Mutating a nanobody against a putative monooxygenase

The target was a putative bacterial monooxygenase.

Target sequence: MSLTIVASFQAHPGKGDALQEVLRGLIAPTLAEDGCVQYDLHRNNSDPDHFLFYETWETRPLWRDHAASDHIAAFGALKDELVAEMVVHEMSRVD

Starting nanobody, numbered sequentially along the chain: QVQLVESGGGLVQPGRSLRLSCAASGYTVSEYPNAWYRQAPGKQRELVASILGSGLTLYADSVKGRFTISRDNGKNTVYLQMNSLKPEDTAVYYCNVLFRGYWGQGTQVTVSS

Predicted structure:
């Protein structure tokens, strides 16, 4: 059964463009990971400092491997300067 | 083909300065985030500084106020100005296209006291 991830990022005020650049950098390496089915970045039309990744993974273990990846570690090193709040929801699709 | 060539390392006394250079080819430094990492003996490689395509700079806490990352788009080169060097800054310094698997060969910085 596939896993849906909804990850929400609130940038520090005025850091939206910088956060977008960093989050966009995660797309190509993440799509190359085993088990990544979908990795779509969205920017909130009403709050330019707010972003969302909509993700689909084949399994939860493969998503956990992603969380341990070098590119996620690199993002983690930048997070405090860019991100005021991050929320991750693990979900199952309801047909 | 992406290539990154670091230079400018050396042996210096504490309190002195060095400027590292990263000559890039195969991509444009202003189009991607670029970064400097370092690895001390027996330690994991750690991010030191990054410069985003926008020009925004970000630093590890251990180097804030002492190190400055910059770039020269005309030379397609990224720099790390390292001031007030300390023995704990001793490491091999690598430049990197952030979030990509492209690394230079590294340049040794040794701060001897």

All structures and binding effects described here came from computer predictions, not from laboratory measurements.

1. After three replacements, L to R at position 52, S to K at position 54 and R to M at position 100, the binder was predicted to hold the target far more loosely than the starting design did. In the binder's CDR2 loop, L52 had rested against target A18 and V22, and S54 had made a backbone hydrogen bond with target E21. R100, in CDR3, had only grazed target A28. The mutant could not be placed reliably. A charged arginine may have suited the nonpolar A18 and V22 poorly, though no single replacement could be blamed.

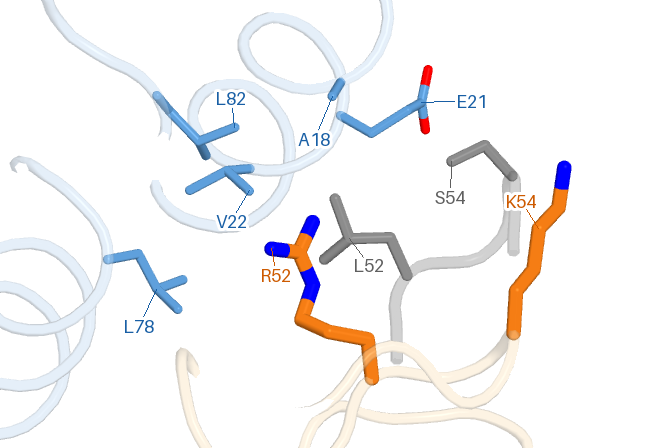
L52R and S54K near target A18, E21 and V22, with old side chains in gray, new ones in orange and target residues in blue. Here and below, any dashes link polar atoms that lie close in one sampled model; the discussion ignores those that don't recur across predictions.

2. With S to K at position 54 and R to L at position 100, predicted binding was weaker. Lysine might seem a natural partner for the target's acidic E21, but no dependable binding arrangement emerged to show such a pairing. Since R100 had hardly met the target, a disturbance around binder position 54 was one possible cause. The starting design stayed in place.

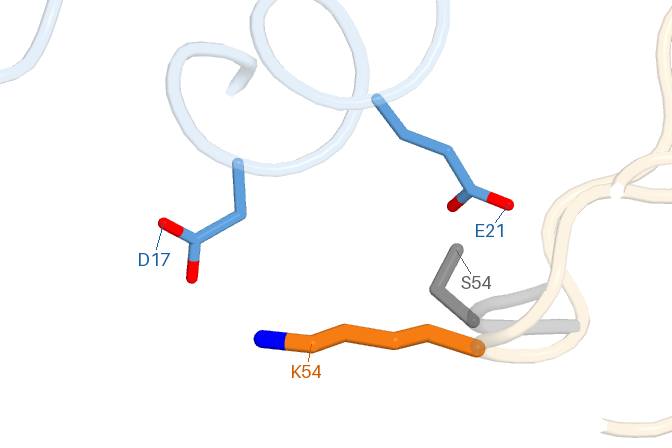
S54K beside target D17 and E21.

3. The computed verdict on S to E at position 50 with L to F at position 52 was much worse binding. Binder S50 had lightly brushed target L78, next to the patch where L52 met A18 and V22. The mutant's position on the target was uncertain. Both a charge beside L78 and a bulky ring in place of leucine could have been awkward on this nonpolar surface.

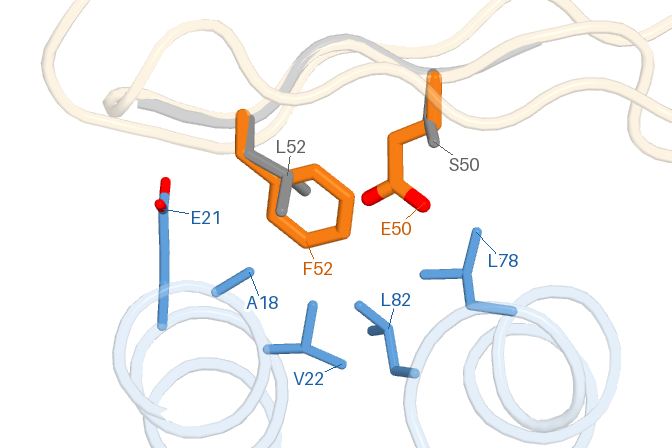
S50E and L52F laid onto the earlier design's pose, near target A18, V22 and L78.

4. Together, S to R at position 54, L to I at position 56 and F to Y at position 99 likely made the nanobody a looser binder. Yet the contacts looked richer. R54 kept the backbone hydrogen bond to target E21 and also leaned against it, I56 settled against target A18, and binder Y59 gained a backbone hydrogen bond to target E81. Y99 retained the phenylalanine's contacts with target V22, G25, L26, H71, A74 and F75, adding a hydrogen bond to the V22 backbone. Burying a hydroxyl in that largely nonpolar pocket may have carried a cost, but the contacts did not explain the decline.

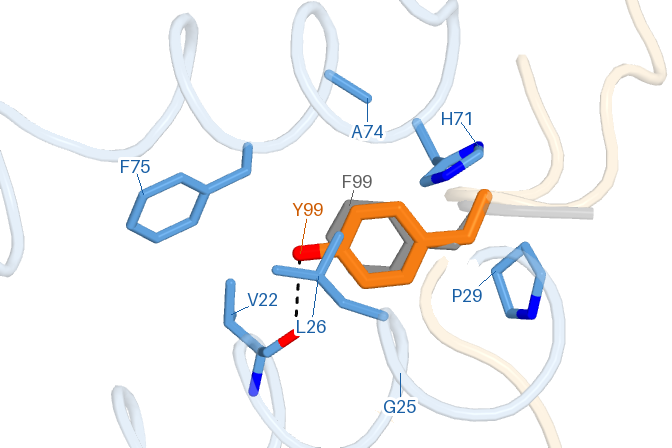
F99Y among target V22, G25, L26, H71, A74 and F75.

5. After L to W at position 98, the modelled grip on the target was far looser. This CDR3 leucine had made only glancing contact with target A74 and L78, and the tryptophan mutant had no trustworthy placement. Light contact evidently did not mean spare room: the large ring may have crowded the target or displaced the binder's neighboring F99.

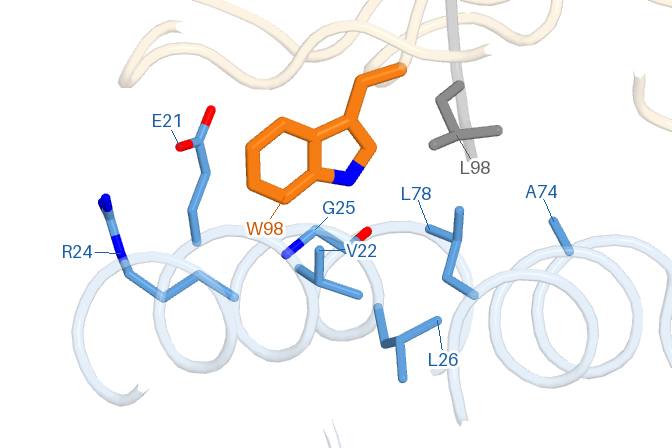
L98W laid onto the earlier design's pose, near target A74 and L78.

6. Changing P to M at position 33 gave tighter predicted binding. The proline, in CDR1, had just skimmed target E21, whereas methionine reached the nonpolar side chain of V22. A longer, flexible side chain probably extended the hydrophobic contact that binder L52 and F99 already made around that valine. This mutant became the best design so far.

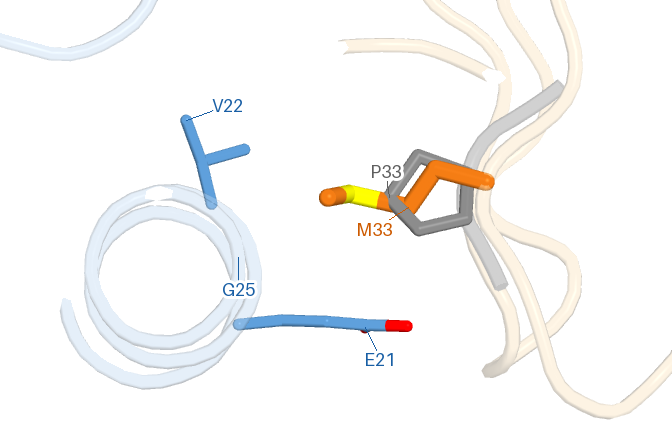
P33M near target E21, V22 and G25.

7. For F to M at position 99, the predicted verdict was steady binding. Methionine kept the contacts with target G25, L26, H71, A74 and F75 but gave up V22. Elsewhere, binder L98 moved against target A74, while binder L58 lost target L82. The pocket seemed to accept a sizeable nonpolar side chain with or without a ring. F99 was retained.

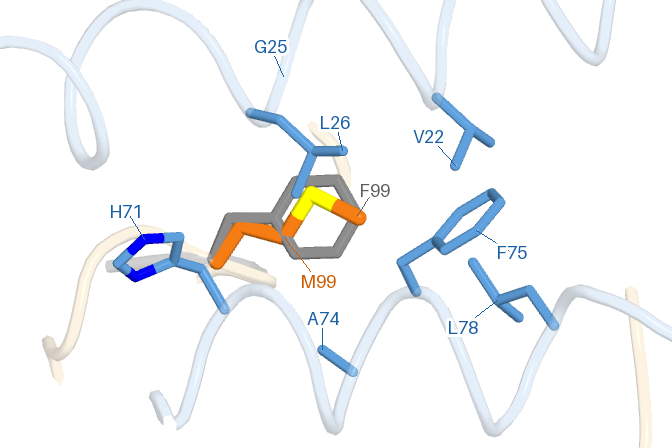
F99M among target V22, G25, L26, H71, A74 and F75.

8. Replacing Y with H at position 32 likely left the binder neither tighter nor looser than the best design so far. Neither ring made lasting contact with the target. The adjacent M33 picked up a contact with target E21, without a clear benefit, and the replacement was not kept.

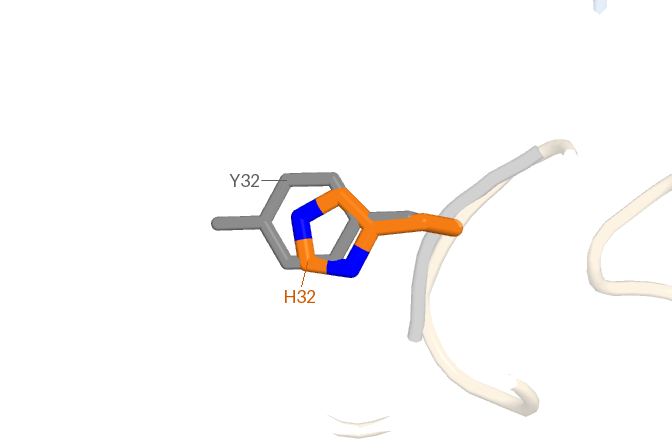
Y32H, with no target residue close enough to be drawn.

9. After R to T at position 100, the binder was expected to hold on about as tightly as before. Arginine had brushed target A28 and P29, and the shorter threonine no longer reached them consistently. Those fringe contacts and the positive charge appeared to matter little. The best design so far was unchanged.

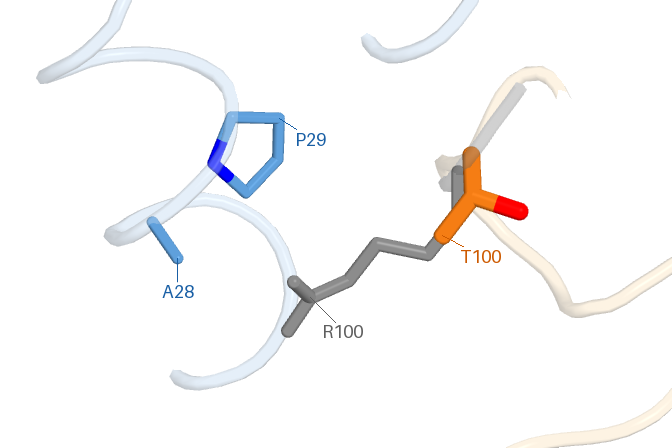
R100T near target A28 and P29.

10. With L to P at position 52, predicted binding was far weaker. The leucine had been lying against target E21 and V22, and without it the mutant found no convincing fit. Proline has a shorter reach and constrains the backbone, so it may have both removed the packing and distorted the CDR2 stretch that hydrogen bonded to E21. Together with the arginine and phenylalanine mutants, this suggested that leucine suited the spot particularly well.

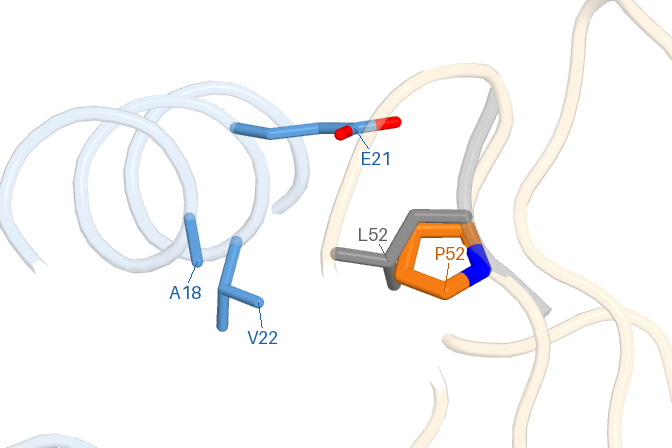
L52P near target A18, E21 and V22.

11. The computed verdict on T to I at position 28, M to R at position 33 and R to G at position 100 was a large drop in binding. Binder T28 had made no regular target contact, and R100 only a marginal one, whereas M33 had sat against target V22. The mutant could not be positioned with confidence. Putting a charge against that valine was the most obvious suspect, although glycine could also have loosened CDR3.

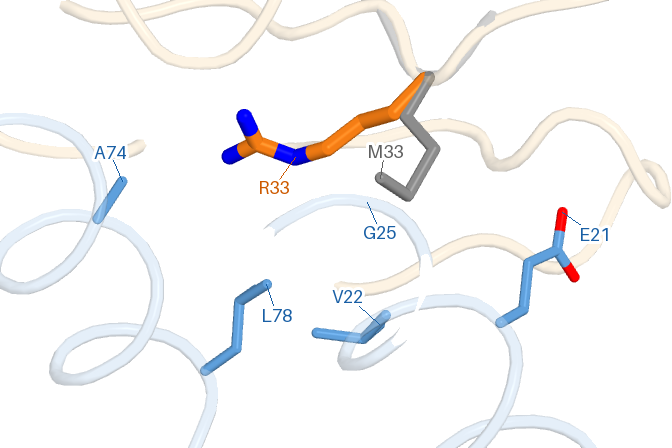
M33R laid onto the earlier design's pose, near target E21, V22 and G25.

12. Combining Y to H at position 32, G to T at position 53 and G to D at position 101 likely made a tighter binder. Glycine 53 had offered target E21 only a backbone hydrogen bond. Threonine kept it, added a second hydrogen bond and nestled against the glutamate, while binder S54 lost its own bonds to E21. Binder L52 shifted from E21 to target A18, M33 gained contact with E21, and Y59 formed a backbone hydrogen bond to target E81.

H32 and D101 stayed clear of the target, and H32 alone had made little difference. That made T53, with a hydroxyl well suited to a carboxylate, the most plausible contributor, though it was never tested alone. All three replacements entered the best design so far.

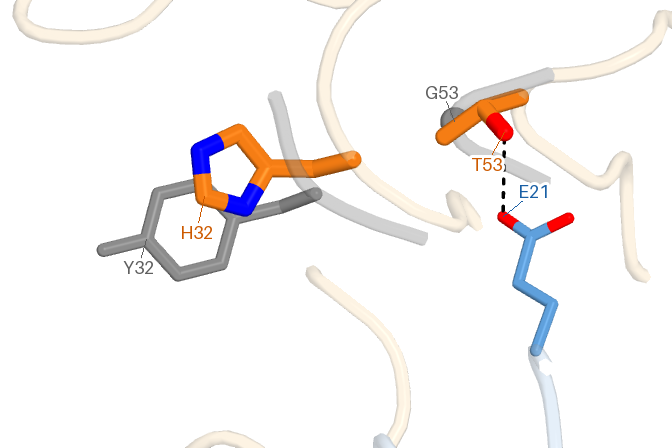
G53T and Y32H, with target E21.

13. After E to D at position 31, the modelled hold on the target was about the same. This CDR1 position had no persistent target contact with either acid, so shortening the side chain while keeping its charge had little to disturb. E31 remained.

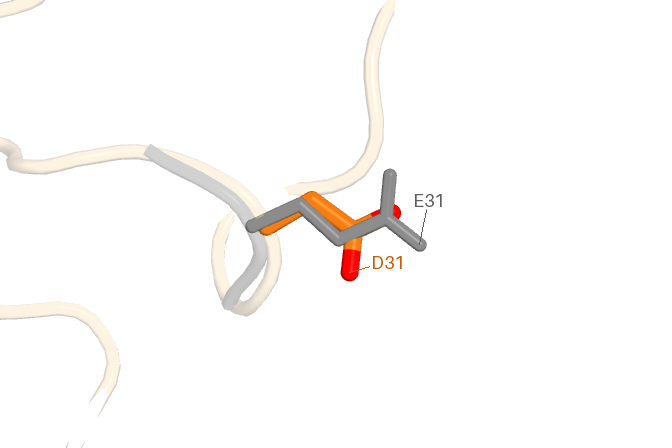
E31D, with no target residue close enough to be drawn.

14. Swapping L for I at position 98 weakened predicted binding. Leucine had grazed target A74 and L78, while isoleucine grazed only L78. A close approach between two negative charges, binder D61 and target D80, also disappeared, yet the mutant still fared worse. Isoleucine is the same size as leucine but branches nearer the backbone. With the tryptophan result, this suggested that shape mattered at position 98, even though the contact changes were too small to explain much. L98 stayed.

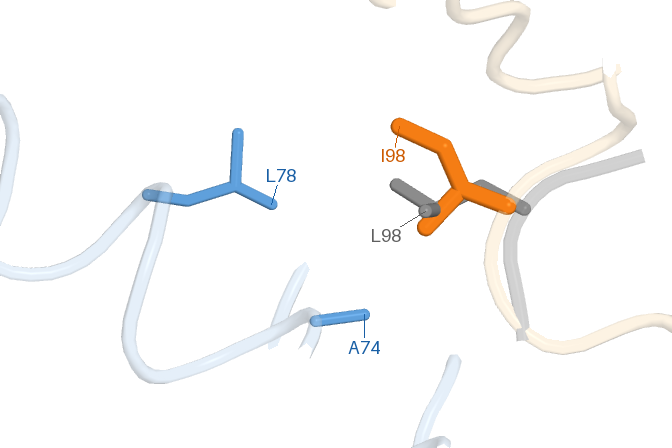
L98I near target A74 and L78.

15. For N to H at position 34 with R to T at position 100, the predicted verdict was improved binding. Neither position had steady contact with the target before or after. Binder D61 no longer sat close to target D80, which may have eased repulsion, but the same separation had accompanied a decline in the previous mutant. T100 alone had been neutral in an earlier design, hinting at an indirect effect of H34 or of the pair. The contacts left the gain unexplained. Both replacements were carried into the best design so far.

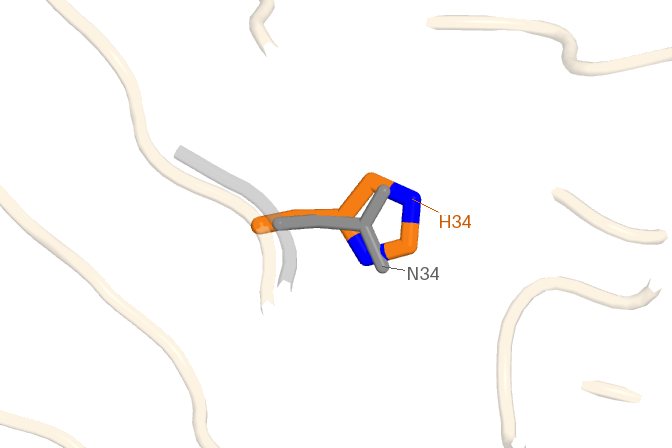
N34H, with no target residue close enough to be drawn.

16. The trio of S to E at position 54, L to G at position 58 and Y to L at position 59 likely made the binder looser. L58 had covered target L78, E81 and L82, whereas glycine only skimmed A77 and L78. L59 lacked the backbone hydrogen bond that Y59 had made to target E81, and E54 brought a negative charge near target E21.

The changes spread further. Binder L47 lost target L78, F99 lost F75, and L52 traded A18 for L78. Removing the leucine side chain at position 58 may have let the interface slip, though the three effects could not be separated. None of the replacements was kept.

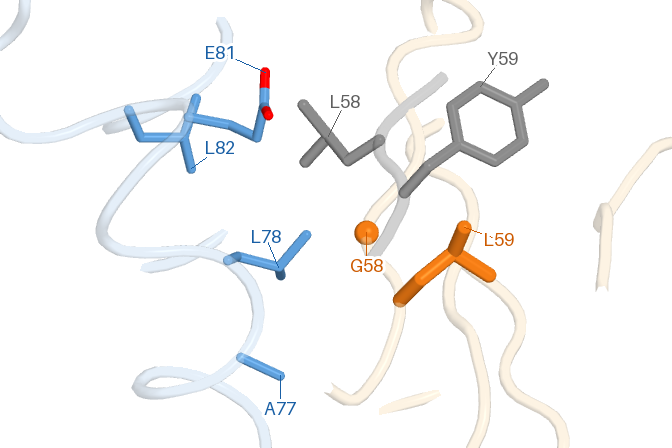
L58G and Y59L near target A77, L78, E81 and L82.

17. After S to A at position 30 and E to D at position 31, the binder was predicted to hold on about as tightly as the best design so far. Both CDR1 positions remained out of regular contact with the target, consistent with the neutral result for D31 alone. The pair was not adopted.

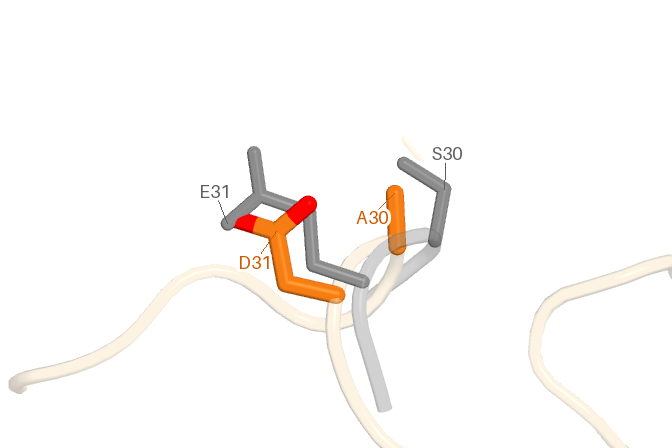
S30A and E31D, with no target residue close enough to be drawn.

18. With S to G at position 30 and D to N at position 101, computed binding was essentially unchanged. Neither position engaged the target, and binder L47 lost its contact with target L78 at no evident cost. The negative charge at position 101 therefore seemed dispensable. These replacements were also left out.

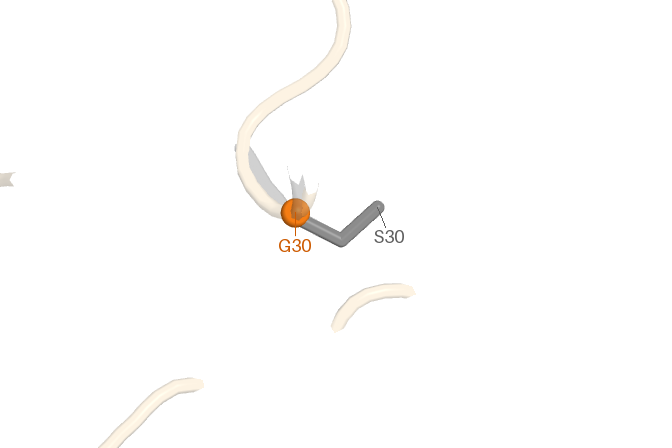
S30G, with no target residue close enough to be drawn.

The best design overall was mutant 15, which had a confidently modelled interface and was predicted to bind far better than the starting nanobody. It carried Y to H at position 32, P to M at 33, N to H at 34, G to T at 53, R to T at 100 and G to D at 101.

Final sequence: QVQLVESGGGLVQPGRSLRLSCAASGYTVSEHMHAWYRQAPGKQRELVASILTSGLTLYADSVKGRFTISRDNGKNTVYLQMNSLKPEDTAVYYCNVLFTDYWGQGTQVTVSS

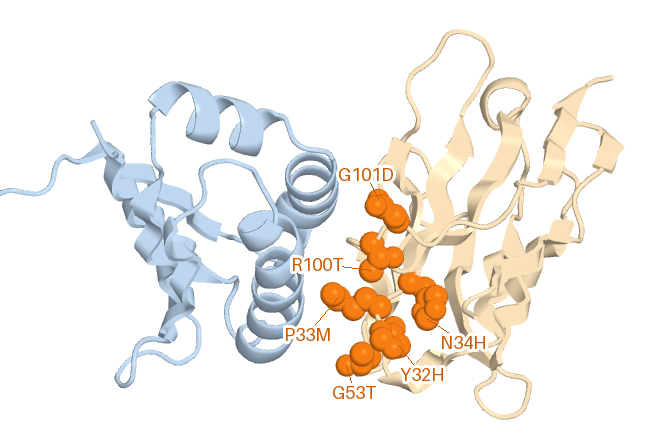
The final complex, with the target in pale blue, the binder in pale orange and side chains that differ from the start as orange spheres.

The predictions favored a binder that covered the target's nonpolar helical surface with well-fitted hydrophobic side chains. Binder F99 filled the pocket formed by target V22, G25, L26, H71, A74 and F75, where methionine also served. M33 and L52 met target V22, L58 lay across target L78, E81 and L82, and the framework residue L47 rested on target A74 and L78. Two target glutamates supplied the polar anchors. E21 hydrogen bonded to the small, hydroxyl-bearing T53 of the binder, while E81 took a backbone hydrogen bond from binder Y59 and a salt bridge from K64.

The predictions argued against proline at binder position 52 and against tryptophan or isoleucine in place of L98. With less certainty, because the replacements came in groups, they also disfavored charges at positions 33, 50, 52 and 54, a bulky ring at 52 and glycine at 58. Positions 30 to 32, 100 and 101 tolerated several changes. Above all, the models favored keeping the leucines at the interface, reaching target V22 with a flexible nonpolar side chain and offering target E21 a compact, uncharged hydrogen bond donor.